Substitutions in a nanobody against a DUF3253 domain-containing protein

Target, a DUF3253 domain-containing protein: MSGMSQTDDLESAILRLAAERGAGRTICPSEAARAIGGDHPDGWGPLMQPIRRIAVRLMKEGRIIITRKGRPVDPDDFRGVYRLSLPSSE

Starting nanobody, numbered sequentially along the chain: QVQLQESGGGLVQAGGSLRLSCAASGSTSSIELMGWYRQAPGKEREQVAGILNNGKTFYADSVKGRFTISRDNDTVYLQMNSLKPEDTAVYYCAAYALLGGDVPRLYRYWGQGTQVTVSS

A model of the two together, with the target as the first chain:
């Protein structure tokens, strides 16, 4: 197993989980954190900050949407609980 | 449904400027975010700029400081200054609309694209 990039593992988890949830629906970022760091808070908790940075990059690349209360956020300036989604195509 | 029509592409020399327009029609009151993407030959389509319905904007690092996205009603513009040959691509307008009544979802709509070619 390559330990080359935690970033790649987290990014893949975000995109896989959002796709599995279904276009237009959302996931909590902690779902990606738990998928990589396990169910114990000591494992997934530290991954939440890297996940936020990855989500911002993915949104700027147009690969995911960060939302709060269903609405897209400014990826350079948002606070509080957020969700991640892939937009529906129709 | 949202329909998007781009215009303003063309051939321009390096260092020049070009302004793209994208007119939205249909369910435009539901639009939450509009953006510009580009796709160069052999590359994946990438977002270059976005604008939220509240006016906030964001940019890819490769164009920040050179490109400006703006909006007037249902028309979005991309002012492209200091153009470089690497900006050569088909540029696509995208709109994200929140539709679906009690269970709203974000839908993404694309324009057909407009070619921008930057020559030296």
């Amino acid at each position: 197993m390559s330990g080359m990039s935690q970033t790649d593992d987290l990014e893949s988890a975000i995109l896989r989980l959002a796709a599995e949830r279904g276009a237009g629906r959302t996931i909590c970022p902690s779902e990606a954190a738990r998928a990589i760091g396990g169910d114990h808070p000591d494992g997934w908790g530290p991954l939440m900050q890297p996940i936020r940075r990855i989500a911002v990059r993915l949104m700027k690349e147009g690969r995911i949407i960060i939302t709060r209360k269903g609405r897209p956020v400014d990826p350079d300036d948002f606070r509080g609980v957020y969700r991640l989604s892939l937009p529906s195509s129709e | 449904q949202v329909q998007l029509q781009e215009s303003g592409g063309g051939l321009v020399q390096a260092g020049g400027s070009l302004r793209l327009s994208c007119a939205a029609s249909g369910s435009t009151s539901s639009i939450e975010l509009m953006g510009w993407y580009r796709q160069a030959p052999g590359k994946e389509r990438e977002q270059v700029a976005g604008i939220l319905n509240n006016g906030k904007t964001f940019y890819a690092d490769s164009v920040k400081g050179r490109f400006t996205i703006s909006r007037d009603n249902d028309t979005v513009y991309l002012q492209m200054n200091s153009l470089k040959p690497e900006d050569t691509a088909v540029y696509y307008c995208a709109a994200y609309a929140l539709l679906g009544g009690d269970v709203p979802r974000l839908y993404r709509y694309w324009g057909q694209g407009t070619q921008v070619t930057v020559s030296s």

All structures and binding outcomes described here came from computation, and none was measured.

Round 1. With F58V in CDR2 and Y96F in CDR3, the nanobody came out behind the starting sequence in the prediction, and neither substitution was kept. F58 had rested against target K60 and P75, whereas the smaller valine reached only P75. F96 retained the tyrosine's contacts with target I65 and P87. Reduced packing at 58 or the missing hydroxyl at 96 could have been responsible.

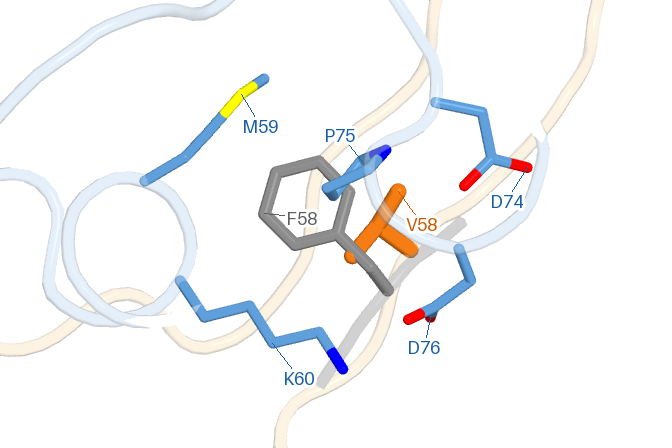
F58V near target K60 and P75, with the old side chain gray, the new one orange and target residues blue. Only one of the repeated predictions is pictured each time, with dashes for its possible hydrogen bonds; the text counts only contacts that most of the models share.

Round 2. E32Q in CDR1 and R108F in CDR3 made the modelled interaction much weaker, leaving the parent sequence in place. The salt bridge from E32 to target R71 became a hydrogen bond from neutral glutamine. F108 still lay against target P87 and paired with the backbone of S88, but could not supply arginine's hydrogen bond to the backbone of target G62. Either polar loss may have mattered.

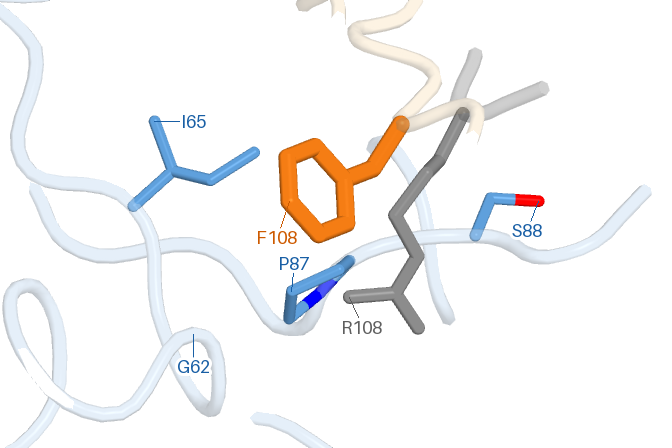
R108F with target G62, P87 and S88.

Round 3. The CDR3 pair Y107L and R108K came out far behind in the prediction and was dropped. Y107 had lain against target S88 and E90, while R108 engaged G62, P87 and S88. The variant could not be placed reliably, so its contacts were unknown. Lysine preserved the charge, but may have lacked the reach and hydrogen-bonding geometry of arginine.

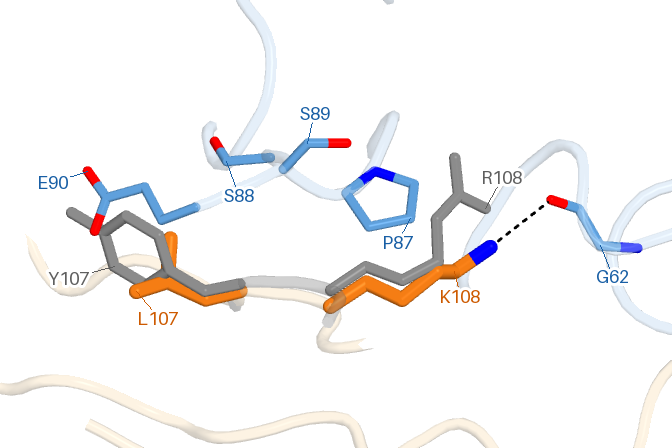
Y107L and R108K with target G62, P87, S88 and E90.

Round 4. After L33T in CDR1 and L106K in CDR3, the modelled interaction was much weaker, and the parent sequence stood. Both leucines had touched target P72, and L106 also met I65. No dependable complex emerged. Putting polar and charged side chains against this nonpolar patch was a plausible cause.

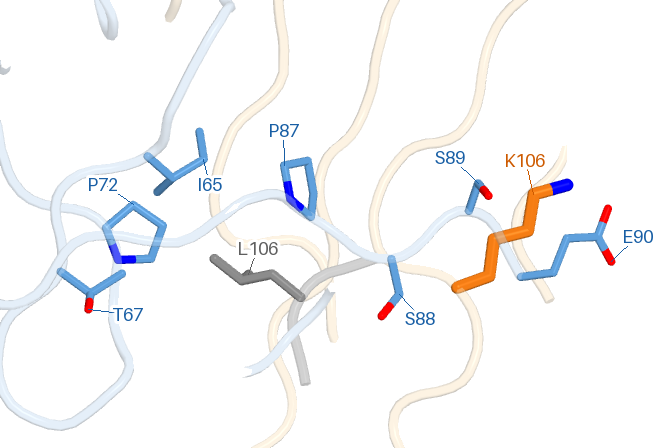
L106K laid onto the parent's pose, near target I65 and P72.

Round 5. L106I with Y107H came out ahead in the prediction and became the parent sequence. The branched I106 stayed on target I65, exchanged P72 for T67, and formed backbone hydrogen bonds with G24 as well as S88. H107 hydrogen-bonded to target S88 and touched S89 instead of E90. Framework Y37 and Q47 gained hydrogen bonds to the backbones of target M59 and K60, respectively, while Q47 left G62. The gain may therefore have involved a broader resettling of the interface.

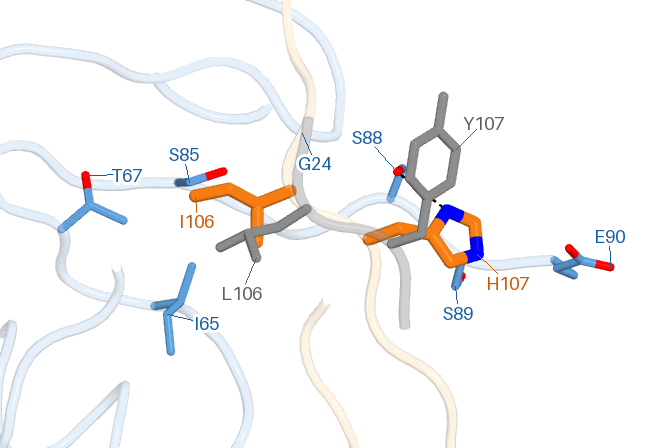
L106I and Y107H with target G24, I65, T67, S88 and S89.

Round 6. I106E and Y109F, both in CDR3, left the modelled interaction much weaker and were not retained. There was no trustworthy binding pose. Y109 had only grazed target E90, so the likelier problem was a carboxylate where I106 had covered the hydrophobic target I65.

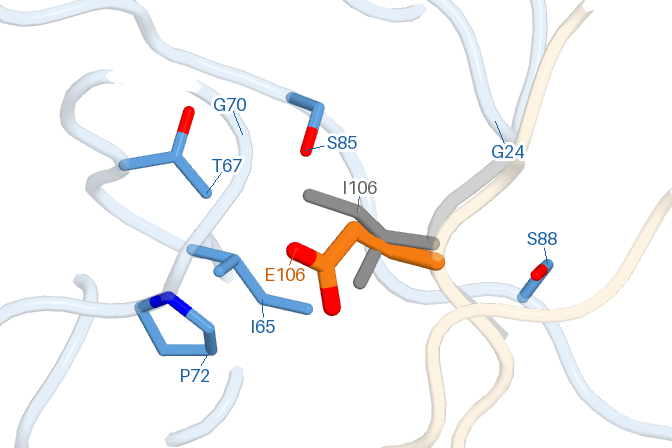
I106E with target G24, I65, T67 and S88.

Round 7. Combining F58W with I106E put the design far behind in the prediction, and it was discarded. Its position on the target was uncertain. Tryptophan may have been too bulky where F58 lay against target D74 and P75, but the glutamate shared with round 6 offered a simpler explanation.

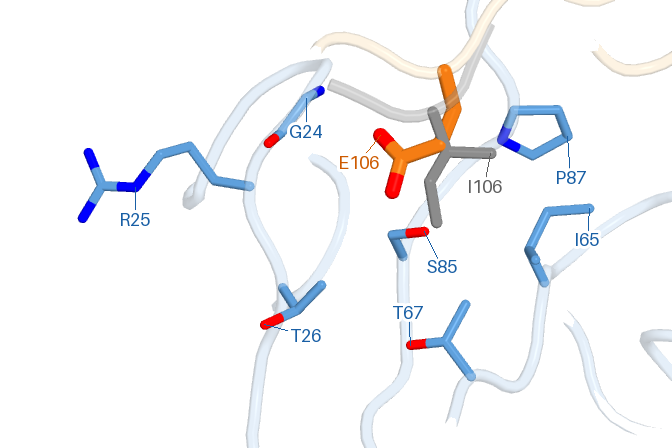
I106E near target G24, I65 and T67.

Round 8. The modelled interaction got much weaker with L52F in CDR2 and R108F, so the parent sequence was unchanged. L52 had fitted against target P72, V73 and D74. No reliable complex was available to show whether a larger ring crowded that stretch. As in round 2, phenylalanine at 108 had no side-chain donor for the backbone of target G62.

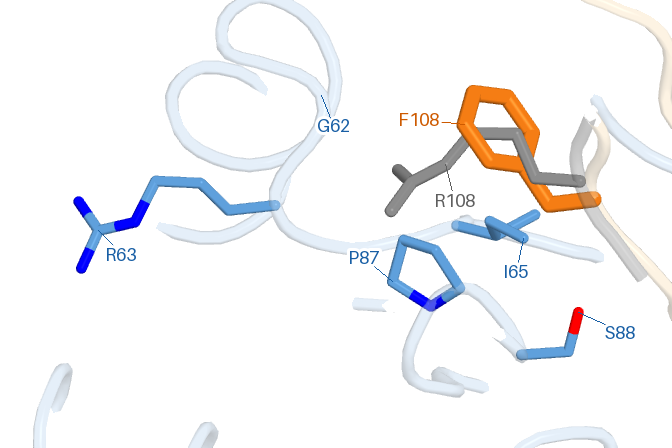
R108F with target G62, R63, P87 and S88.

Round 9. Y59I in CDR2, together with the reversion H107Y, came out ahead in the prediction, and both were carried forward. Either residue at nanobody position 59 only brushed target D76. Y107 regained contact with target E90 and stayed against S88, giving up histidine's hydrogen bond, while I106 lost its contact with target T67. These changes did not clearly explain the gain.

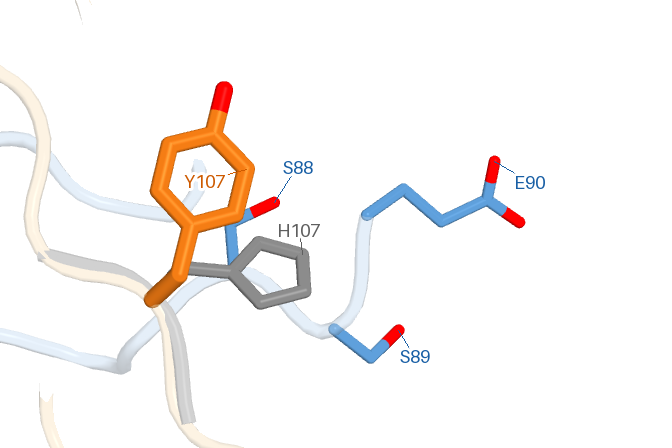
H107Y with target S88, S89 and E90.

Round 10. Y96K and R108H made the modelled interaction much weaker, and neither was adopted. The variant had no convincing placement. Lysine introduced a charge where the Y96 ring had covered target I65 and P87, and histidine was probably too short to bridge target G62 and P87 as R108 had.

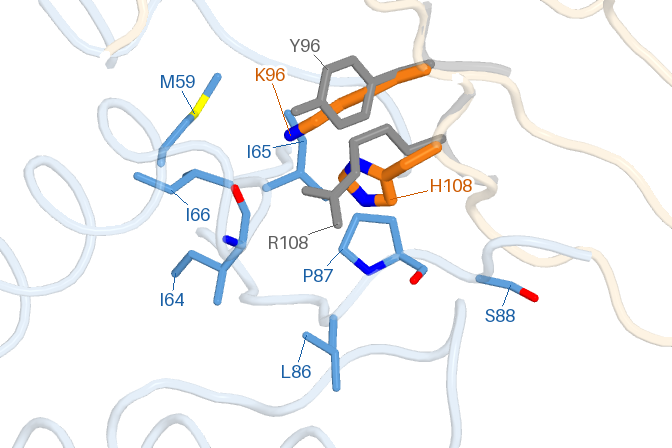
Y96K and R108H laid onto the parent's pose, near target I65, P87 and S88.

Round 11. A variant carrying R105T and R108Y in CDR3 fell far behind in the prediction and was set aside. R105 had hydrogen-bonded to the backbone of target A23 and lain along G24 and R25, despite the latter's like charge. The new pose was unresolved. Removing both long arginines may have loosened the loop's hold at two separate points.

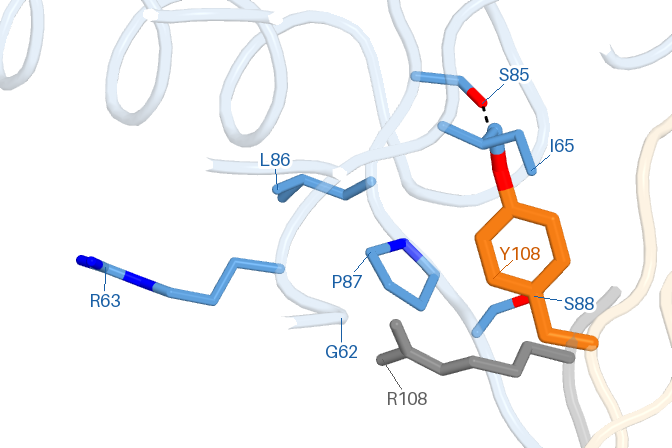
R108Y with target G62, P87 and S88.

Round 12. With F58H and the CDR3 substitution L98D, the modelled interaction became much weaker, and the parent sequence remained. No pose could be trusted. Histidine offered a more polar ring to target P75 than F58 had. L98 had scarcely reached target G70, so its contacts said little, although aspartate might have disturbed the loop itself.

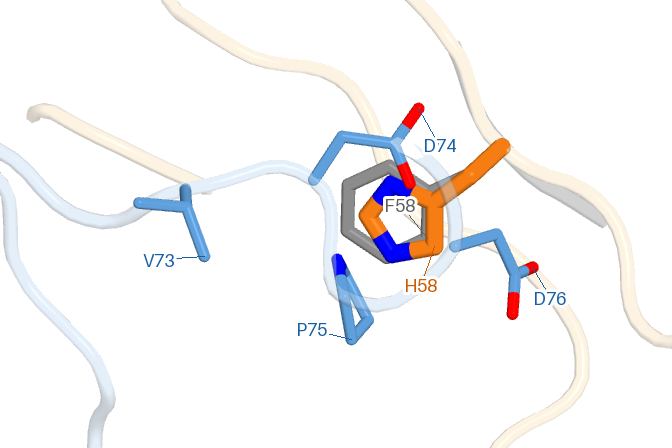
F58H with target D74 and P75.

Round 13. Y96D and the reversion I106L came out far behind in the prediction and were not kept. D96 hardly reached target I65 and lost P87, both of which the tyrosine had covered. L106 regained target P72 but lost the backbone hydrogen bond with G24. Because leucine had been accommodated in the starting design, the short, charged aspartate seemed the larger liability.

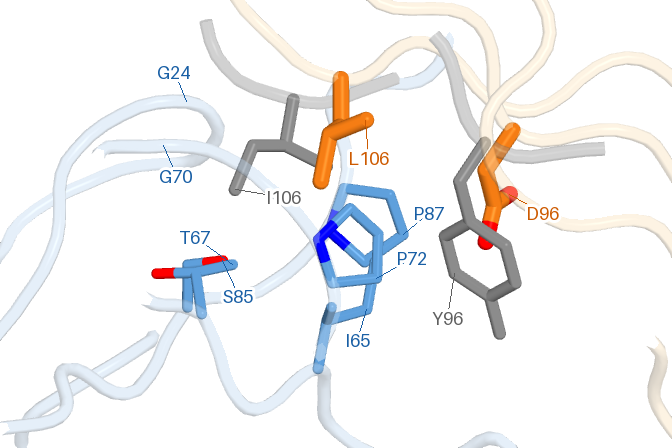
Y96D and I106L with target G24, I65, P72 and P87.

Round 14. L52N with Y107E gave a much weaker modelled interaction, and the pair was dropped. The complex was too uncertain to assign contacts. Asparagine replaced a nonpolar partner for target V73, while glutamate replaced the ring beside target S88 and E90, where it might have been repelled by the acidic E90.

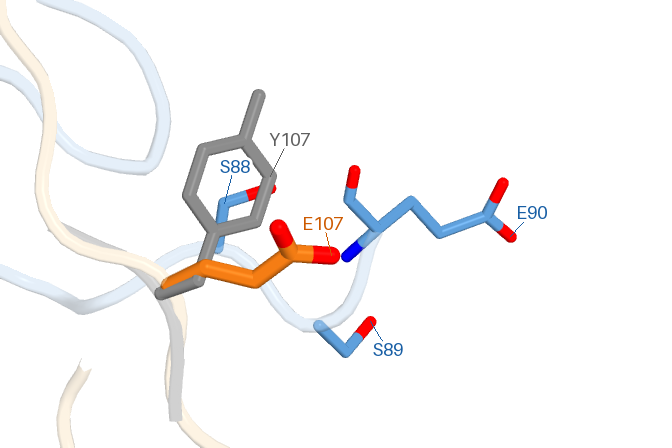
Y107E laid onto the parent's pose, near target S88, S89 and E90.

Round 15. E32F and the CDR3 substitution V103P placed the nanobody far behind in the prediction, so the parent sequence was retained. F32 lay against target I65 and P72 but gave up the salt bridge to R71, and neighbouring L33 lost target P72. Neither residue at nanobody position 103 contacted the target consistently. As in round 2, the lost charge pair was a plausible cause.

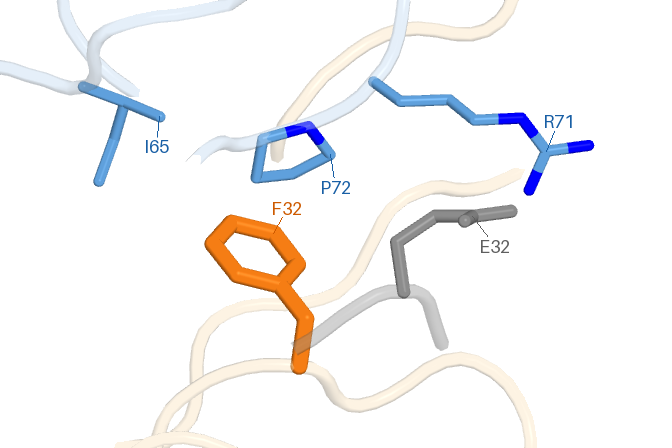
E32F with target I65, R71 and P72.

Round 16. The modelled interaction was much weaker with R105Y and I106Q, which were both discarded. No credible pose was obtained. Tyrosine may not have reproduced arginine's fit along target A23, G24 and R25, and glutamine put a polar amide where isoleucine had met target I65.

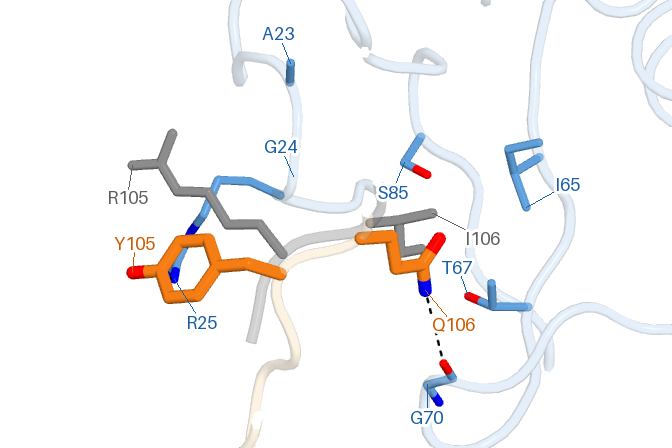
R105Y and I106Q with target A23, G24, R25 and I65.

Round 17. N53S in CDR2 and V103P made the modelled interaction stronger, and this variant became the parent sequence. S53 just touched target R71, whereas N53 had made no lasting contact, and P103 made none either. Contacts thus did little to explain the gain, though a change in loop shape or stiffness was possible. The presence of V103P here pointed to E32F as the problem in round 15.

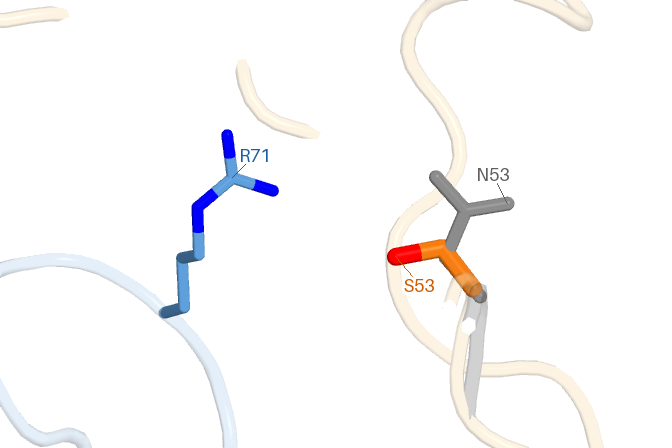
N53S beside target R71.

Round 18. T57K in CDR2 with Y96E came out far behind in the prediction and was not adopted. The variant could not be positioned with confidence. T57 had made only glancing contact with target D74, so suspicion fell on position 96, where a charge again replaced the ring against target I65 and P87.

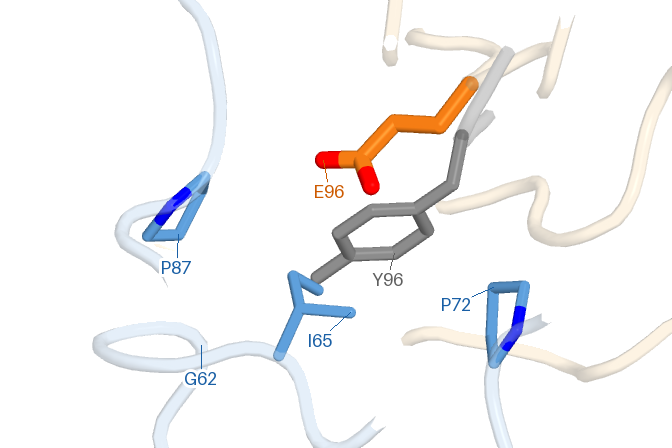
Y96E with target I65, P72 and P87.

The best design was that of round 17, which carried N53S, Y59I, V103P and L106I and came out far ahead of the starting nanobody in the prediction.

Final nanobody: QVQLQESGGGLVQAGGSLRLSCAASGSTSSIELMGWYRQAPGKEREQVAGILSNGKTFIADSVKGRFTISRDNDTVYLQMNSLKPEDTAVYYCAAYALLGGDPPRIYRYWGQGTQVTVSS

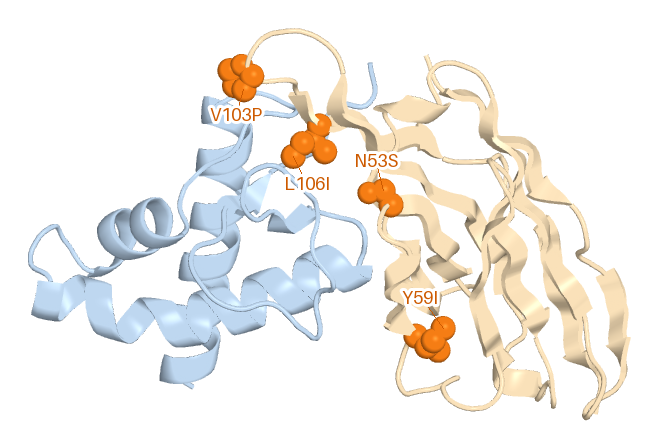
The final complex, with the target pale blue, the nanobody pale orange and side chains that differ from the start as orange spheres.

Substitutions were always paired, so preferences at single positions remain inferences. The predictions favored nonpolar cover for target I65 and P87, supplied by nanobody Y96 and I106, with the latter's backbone hydrogen-bonded to target G24 and S88. They also favored arginine at 108 to reach the backbone of target G62, arginine at 105 along target G24 and R25, an aromatic ring at 107 beside target S88, and glutamate at 32 opposite target R71.

Along target P72 to P75, the favored partners were nanobody L33, L52 and F58. The final model also had K56 forming salt bridges with target D74 and D77, and framework Y37, R45 and Q47 hydrogen-bonded to the backbone of target M59 to E61, although these nanobody positions were never varied. The predictions argued against charged residues at 96, charged or polar residues at 106, loss of the acid at 32, and replacement of R108, even by lysine.